# Editing an antibody Fv against nitrogen regulatory protein P-II

The target was a bacterial P-II protein, from a family that helps regulate nitrogen metabolism. Its site was a largely helical surface bordered by a strand and a loop.

Target sequence: MKRMKKIEVVIDTIHLEHLISLLENRGFTGYTVIKDVYGKGERGLMIGDEVTGVFQNSYLFTICEEQQLNDVIEDLRKMLKKYGGVCIVSDVDWLIH

Starting Fv: VH: QVQLVQSGAEVKKPGASVKVSCKASGYTFTDNFMNWMRQAPGQGLEWMGWIDEDIGVTKYADKFQGRVTFTLDTSISTAYMELSRLRSDDTAVYYCARGEGYDPTSFHYWGQGTLVTVSS VL: DVVMTQSPLSLPVTLGQPASISCRSSQSLQYSPGINLLHWYLQKPGQSPQLLIYKASNRASGVPDRFSGSGSGTDFTLKISRVEAEDVGVYYCMQYLQLPATFGQGTKLEIK

Predicted complex (target, then binder):
Amino acid sequence: MKRMKKIEVVIDTIHLEHLISLLENRGFTGYTVIKDVYGKGERGLMIGDEVTGVFQNSYLFTICEEQQLNDVIEDLRKMLKKYGGVCIVSDVDWLIH
Amino acid sequence: QVQLVQSGAEVKKPGASVKVSCKASGYTFTDNFMNWMRQAPGQGLEWMGWIDEDIGVTKYADKFQGRVTFTLDTSISTAYMELSRLRSDDTAVYYCARGEGYDPTSFHYWGQGTLVTVSS
Amino acid sequence: DVVMTQSPLSLPVTLGQPASISCRSSQSLQYSPGINLLHWYLQKPGQSPQLLIYKASNRASGVPDRFSGSGSGTDFTLKISRVEAEDVGVYYCMQYLQLPATFGQGTKLEIK
């Protein structure tokens, strides 16, 4: 078991490529994306569905070391402030294999 | 008024580099992405990539990866595109363009274009 | 890469008559139900491109209502209800659903 950081992001799918580009520019080599997620935040229902034209959010997570988190967190915060969305950081034990 | 004003025409020899500037005015430079396109004489438009106006993250089309570099100088609201190892088929008008608000997918504002001619 | 195919490539039109331009993509451009990331630009002679229609059917600010866009998935159409002299130029469709963003070859509209 190796102690790591997990970064989880929910963001409008139209901005997902921007998030991925940020991570890749900062040397992240792995992440997982789930598209078409739905949720509700403090500012009301985060889009998803207007009549027939549904906006979609995407969920991304990545596992990294603390230094990688520190290298990206301010730019990630700027991105989310600009585009909306949420980011959660947690400690995890990565099962090495 | 929102404006994108590009640097003037350039004539270069094969193997050289060119750097085109795009100065933005009339809006918040950090709201969107600066995209770069080119148009060879008598041809259509080709997307080269983008740079995030705020954090400077870049995405390049594979065709240009390794030859093109996008940069920003946010103190003067200016984006730059540098293309190296120029060939004669790089002769084109180069455009900067960006969307409106936070929508990155449509290009509402375009620079006037910069003709780069590569000839021996 | 998503290939964008326009037809016709040359469109001579009598002033005051309607015009129609087709754009077909090699892959669906549907981002979500009802939303397609397909845009139309006009490049007038000697000018840079200008946005006409975004997301298939939305007119950009300042674009006359004689321009309309329609379609979904892989097939899209730009219509001009009454062509005016100022509409002369080359029309491009562009997709931005997948990178690289790609343009159609262009349709040159001319007055007969």

All structures and outcomes here were computed, not measured by experiment. Binder residues are marked HC (heavy chain) or LC (light chain), and unmarked residues belong to the target. Numbering runs sequentially along each chain.

Initially, the first two HC loops lay against target His18, Ser21, Leu22 and Lys82, while the third HC loop and first LC loop met around Ile14. Each step edited the template, meaning the best design so far.

## Step 1: HC Asp31Val + HC Asp54Glu + HC Ile55Leu

In the prediction, these edits appeared to improve binding. HC Asp31 had no stable partner, whereas valine grazed Lys82 and Tyr83. HC Glu54 kept the salt bridge to Lys82, and HC position 55 shifted its packing from Leu22 and Asp75 to Asp75 and Lys78. Nonpolar side chains may suit the hydrocarbon stems of these lysines, but no single edit could be credited. All three were carried forward.

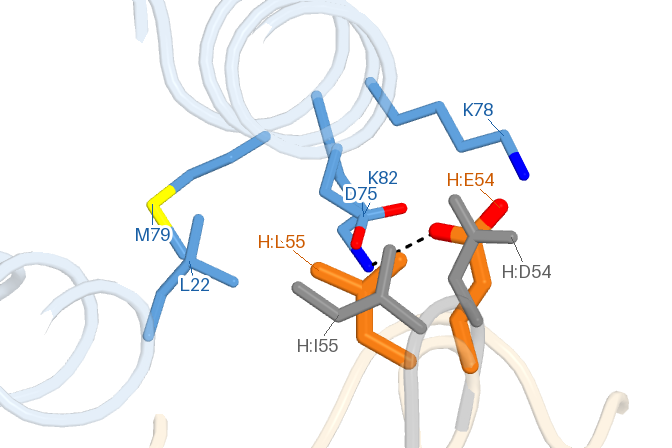
HC Ile55Leu and HC Asp54Glu near target Leu22, Asp75, Lys78 and Lys82, with old side chains gray, new ones orange and target residues blue. Only one of the repeated predictions is pictured each time, with dashes for its possible hydrogen bonds; the discussion ignores those that don't recur across predictions.

## Step 2: HC Phe33Leu

This substitution enhanced predicted affinity. Phenylalanine had rested against His18 and Tyr83, while leucine touched only His18. HC Pro104 lost its contact with that histidine, but HC Asp52 gained packing and a hydrogen bond there. The smaller side chain perhaps let His18 settle beside a polar partner. The edit joined the template.

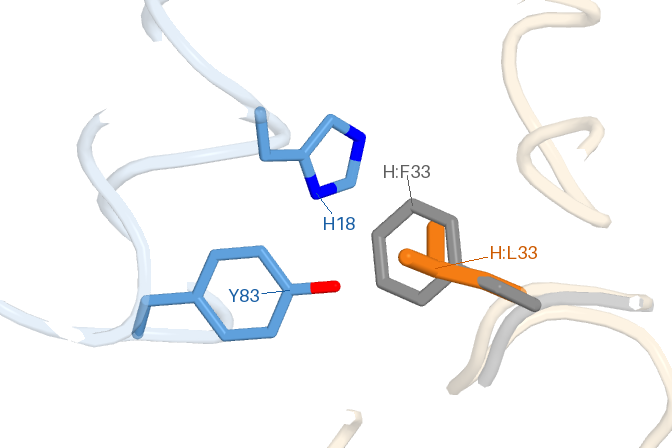
HC Phe33Leu beside target His18 and Tyr83.

## Step 3: HC Thr30Gln + HC Val31Gln + LC Tyr31Ser

When binding was modelled for this variant, the result was rough parity with the template. Both glutamines preserved their predecessors' contacts. LC Tyr31 had hydrogen-bonded to Asp12 and the Gln56 backbone and packed against Thr13 and Ile14. Serine only skimmed this patch, and LC Ser32 lost its hydrogen bond to the Val54 backbone. The contacts did not explain why these losses were tolerated. The template stayed unchanged.

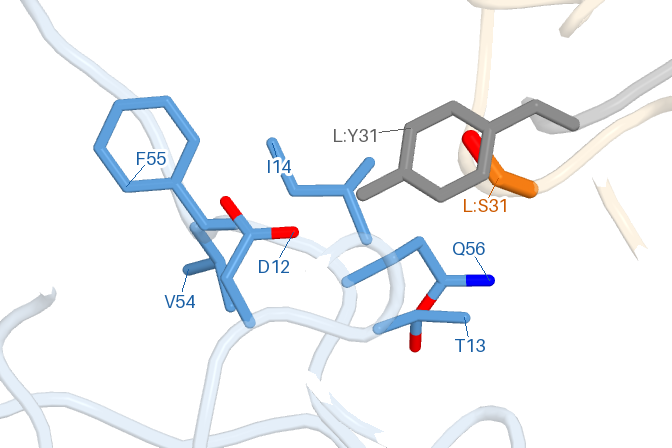
LC Tyr31Ser near target Asp12, Thr13, Ile14 and Gln56.

## Step 4: HC Leu55Ser + HC Val57Met + HC Asp103Ile

Relative to the template, computed affinity was greatly lowered. HC Leu55 had packed against Asp75 and Lys78, and HC Val57 against Ser21, Leu22 and Asn25, while HC Asp103 had only brushed Ile14. The variant could not be placed reliably, leaving its contacts unknown. Shrinking one nonpolar side chain and lengthening another may have spoiled the fit to the helices. The edits were dropped.

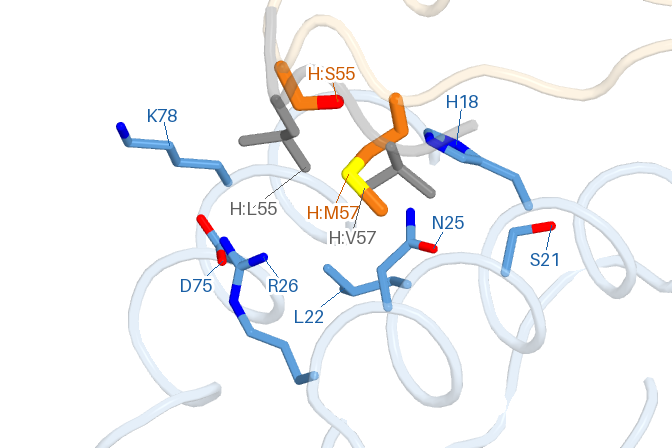
HC Val57Met and HC Leu55Ser near target Ser21, Leu22, Asn25, Asp75 and Lys78.

## Step 5: HC Tyr102Asp

According to the prediction, this edit made the binder better at holding the target. Tyrosine had lain against Lys82 and Tyr83, and aspartate retained only Tyr83. Meanwhile, HC Val31 gained packing against Lys78 and Lys82, plus a backbone hydrogen bond to Lys82, which lost its bonds to HC Thr30 and HC Glu54. Removing the ring may have let the first HC loop seat more closely, and negative charge could suit this lysine-bearing patch. The edit was kept.

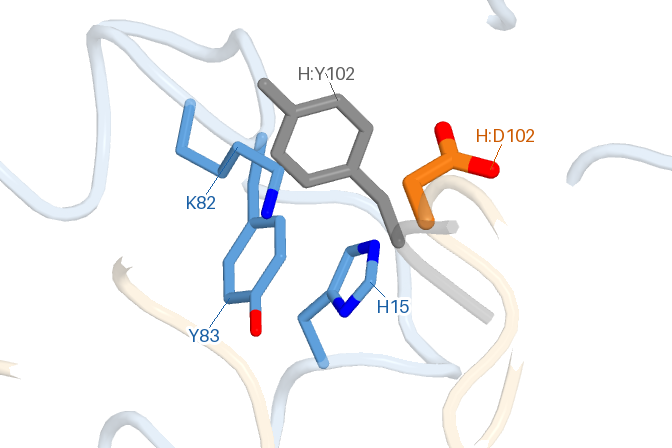
HC Tyr102Asp with target His15, Lys82 and Tyr83.

## Step 6: HC Thr30Asp + HC Gly101Glu + HC Pro104Ile

With these edits on the binder, predicted affinity decreased. HC position 30 still grazed Lys82, but HC Glu101 lost glycine's faint contact there, so neither new acid formed a salt bridge. HC Pro104 had packed against Ile14 and His15, whereas isoleucine kept only His15. HC Val31 lost part of its hold on the lysines, and HC Leu33 left His18. The cause could not be assigned to one edit, and none was retained.

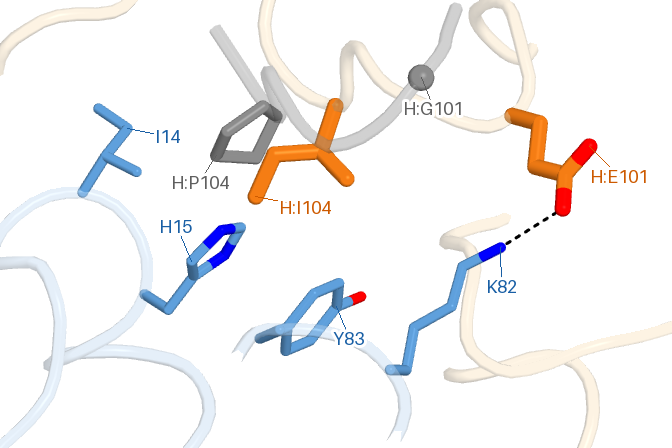
HC Pro104Ile and HC Gly101Glu with target Ile14, His15, Lys82 and Tyr83.

## Step 7: HC Thr30Tyr + LC Tyr31Trp + LC Ile35Leu

This combination appeared to impair modelled binding severely. LC Trp31 packed against Asp12 and Ile14 and made a backbone hydrogen bond to Gln56, but lost tyrosine's hydrogen bonds to Asp12 and the Ile14 backbone. LC position 35 lost a light touch on Val54, HC position 30 remained marginal, and HC Val31 lost its lysine contacts. Since serine at LC position 31 had been tolerated in step 3, bulk may have mattered more than the missing hydroxyl, though neither edit was isolated. The template stood.

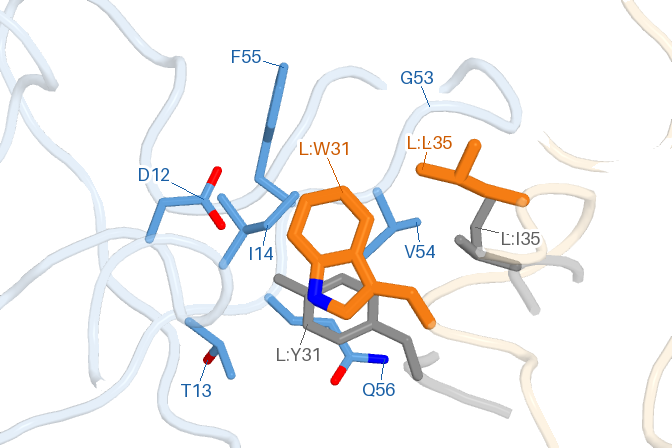
LC Tyr31Trp and LC Ile35Leu near target Asp12, Ile14, Val54 and Gln56.

## Step 8: HC Pro104Ile

Alone, this substitution sharply reduced predicted affinity. Again the His15 contact survived and the Ile14 contact vanished, while HC Val31 loosened from Lys78, Lys82 and Tyr83. Proline restricts the backbone and may have held this loop in a shape that fitted the helix. The milder loss in step 6 suggested that the accompanying edits had partly compensated. Proline stayed.

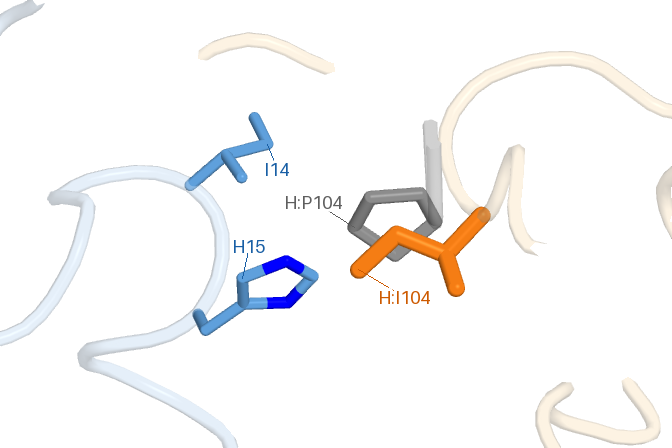
HC Pro104Ile beside target Ile14 and His15.

## Step 9: HC Gly101Gln

Computed binding for this variant showed a large loss relative to the template. Glycine had scarcely reached Lys82, whereas glutamine hydrogen-bonded to its backbone, and HC Glu54 regained its salt bridge there. However, HC Val31 lost its contacts with Lys78 and Lys82. Glycine's small size or backbone freedom may have been worth more than the added polar bonds. The edit was discarded.

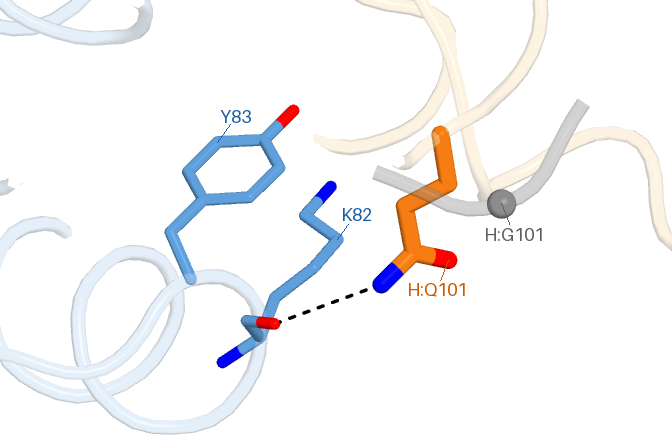
HC Gly101Gln beside target Lys82 and Tyr83.

## Step 10: HC Thr105Asn

Compared with the template, expected affinity was lowered. Threonine had packed against Ile14, which asparagine only brushed, plausibly because an amide suits that nonpolar side chain less well than a methyl group does. HC Val31 again lost its lysine contacts. Salt bridges from HC Glu54 to Lys82 and HC Lys59 to Glu17 did not make up the difference, and threonine remained.

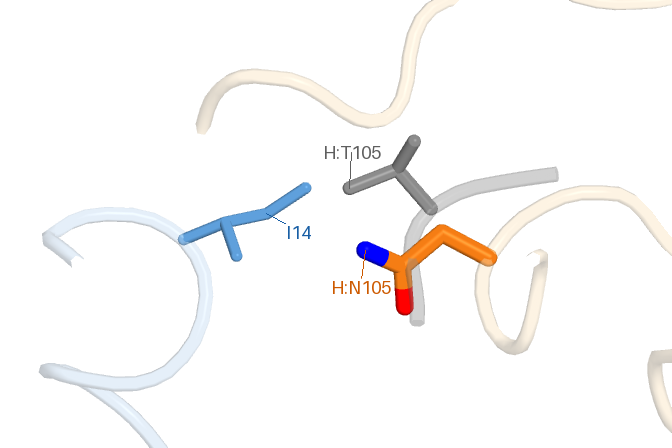
HC Thr105Asn beside target Ile14.

## Step 11: HC Pro104Asn

By the prediction, this edit left the binder much worse at holding the target. Asparagine traded proline's packing against Ile14 and His15 for a hydrogen bond to Tyr83. Salt bridges to Lys82 and Glu17 appeared elsewhere, while HC Val31 lost its Lys78 packing and backbone hydrogen bonds. Polar and nonpolar replacements had now both fared poorly, pointing to proline's shape as the useful feature. The template was retained.

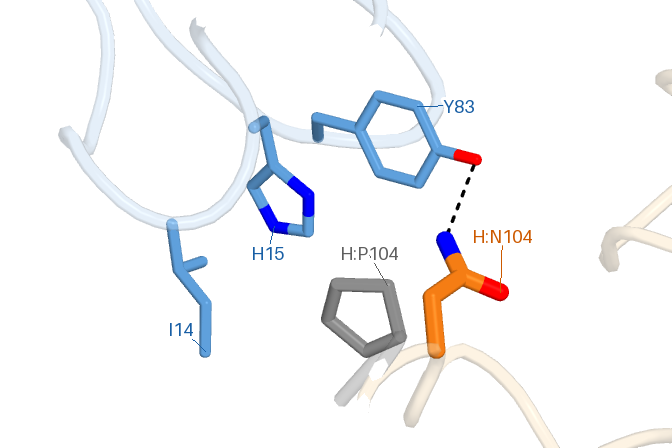
HC Pro104Asn with target Ile14, His15 and Tyr83.

## Step 12: LC Ser32Asn

With this edit, predicted affinity roughly matched the template's. Serine had rested against Gln56, while asparagine packed against Val54 and hydrogen-bonded to its backbone. Exchanging one loop contact for another apparently brought no net benefit, so serine stayed.

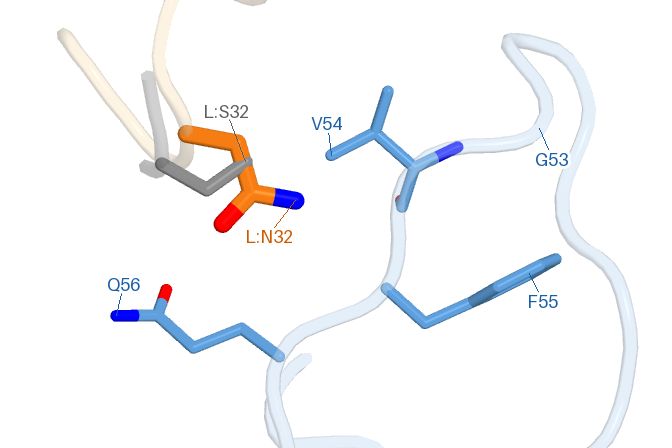
LC Ser32Asn near target Val54, Phe55 and Gln56.

## Step 13: HC Asn32Phe + HC Asp52Thr + HC Asp102Ser

These edits appeared to impair computed binding greatly. In the template, HC Asn32 lightly touched His18, Lys82 and Tyr83, HC Asp52 hydrogen-bonded to His18, and HC Asp102 packed against Tyr83. No trustworthy arrangement emerged for the variant. Crowding by phenylalanine and the removal of negative charge were both possible causes. None of the edits was kept.

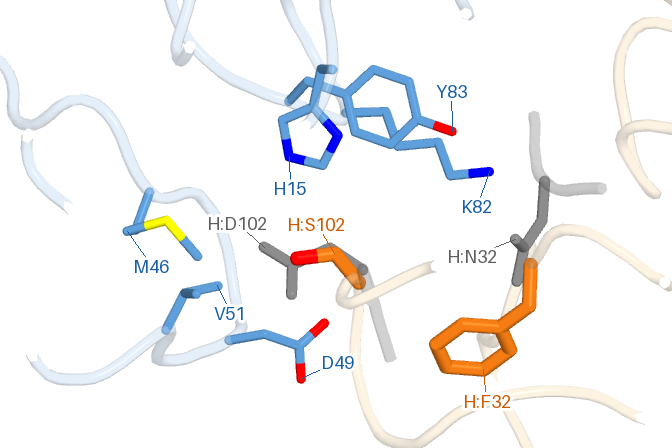
HC Asp102Ser and HC Asn32Phe with target His15, Lys82 and Tyr83.

## Step 14: HC Val31Gln + HC Thr105Tyr + LC Ser32Trp

These substitutions steeply reduced predicted affinity. HC Gln31 only grazed Lys82, where valine had engaged Lys78, Lys82 and Tyr83. HC Tyr105 lost the Ile14 contact, although LC Trp32 reached Phe55 as well as Gln56. Packing against His18 and Ser21 also diminished. Glutamine at HC position 31 had been tolerated in step 3, but that was before valine became closely engaged, and the accompanying edits differed. The template was unchanged.

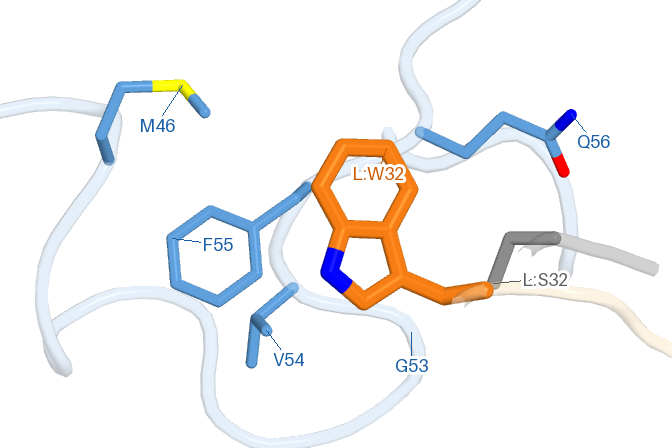
LC Ser32Trp near target Val54, Phe55 and Gln56.

## Step 15: LC Ser32Tyr

Modelled binding for this variant came out about level with the template. Tyrosine only skimmed Phe55 and Gln56, replacing serine's packing against Gln56. Together with step 12, this suggested a tolerant position. The edit was not adopted.

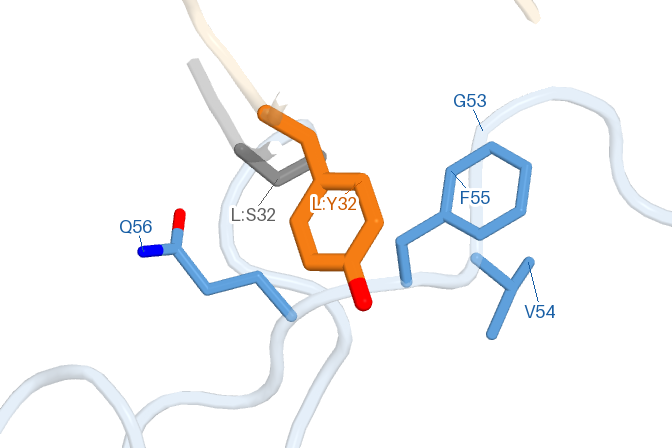
LC Ser32Tyr near target Val54, Phe55 and Gln56.

## The final design

The best design came from step 5 and carried HC Asp31Val + HC Phe33Leu + HC Asp54Glu + HC Ile55Leu + HC Tyr102Asp. It was predicted to bind far better than the start, with moderate confidence in its modelled interface.

Final Fv: VH: QVQLVQSGAEVKKPGASVKVSCKASGYTFTVNLMNWMRQAPGQGLEWMGWIDEELGVTKYADKFQGRVTFTLDTSISTAYMELSRLRSDDTAVYYCARGEGDDPTSFHYWGQGTLVTVSS VL: DVVMTQSPLSLPVTLGQPASISCRSSQSLQYSPGINLLHWYLQKPGQSPQLLIYKASNRASGVPDRFSGSGSGTDFTLKISRVEAEDVGVYYCMQYLQLPATFGQGTKLEIK

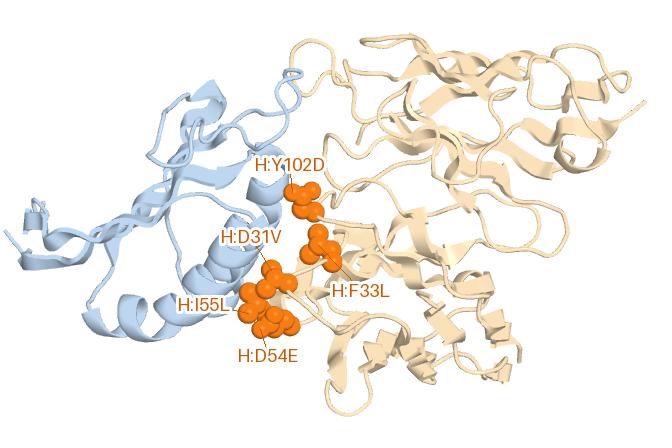
The final complex, with the target pale blue, the binder pale orange and side chains that differ from the start as orange spheres.

## What this target wants from a binder

The predictions favored modestly sized side chains against the helices: HC Val31 on Lys78, Lys82 and Tyr83, HC Leu33 on His18, and HC Asp102 on Tyr83. The best design also used nonpolar packing from HC Trp50, HC Leu55 and HC Val57, with acidic HC Asp52 facing His18 and HC Glu54 facing Lys78, although none of these five was tested alone.

In the third HC loop, the predictions favored tiny HC Gly101, rigid HC Pro104 and branched HC Thr105, the last two packing against Ile14 alongside LC Tyr31. LC position 32 accepted asparagine or tyrosine without gain.

The predictions argued against replacing HC positions 101, 104 or 105, and against trading close packing for extra polar bonds. Salt bridges to Lys82 repeatedly appeared in poorer variants just as HC Val31 lost its hold on the helix.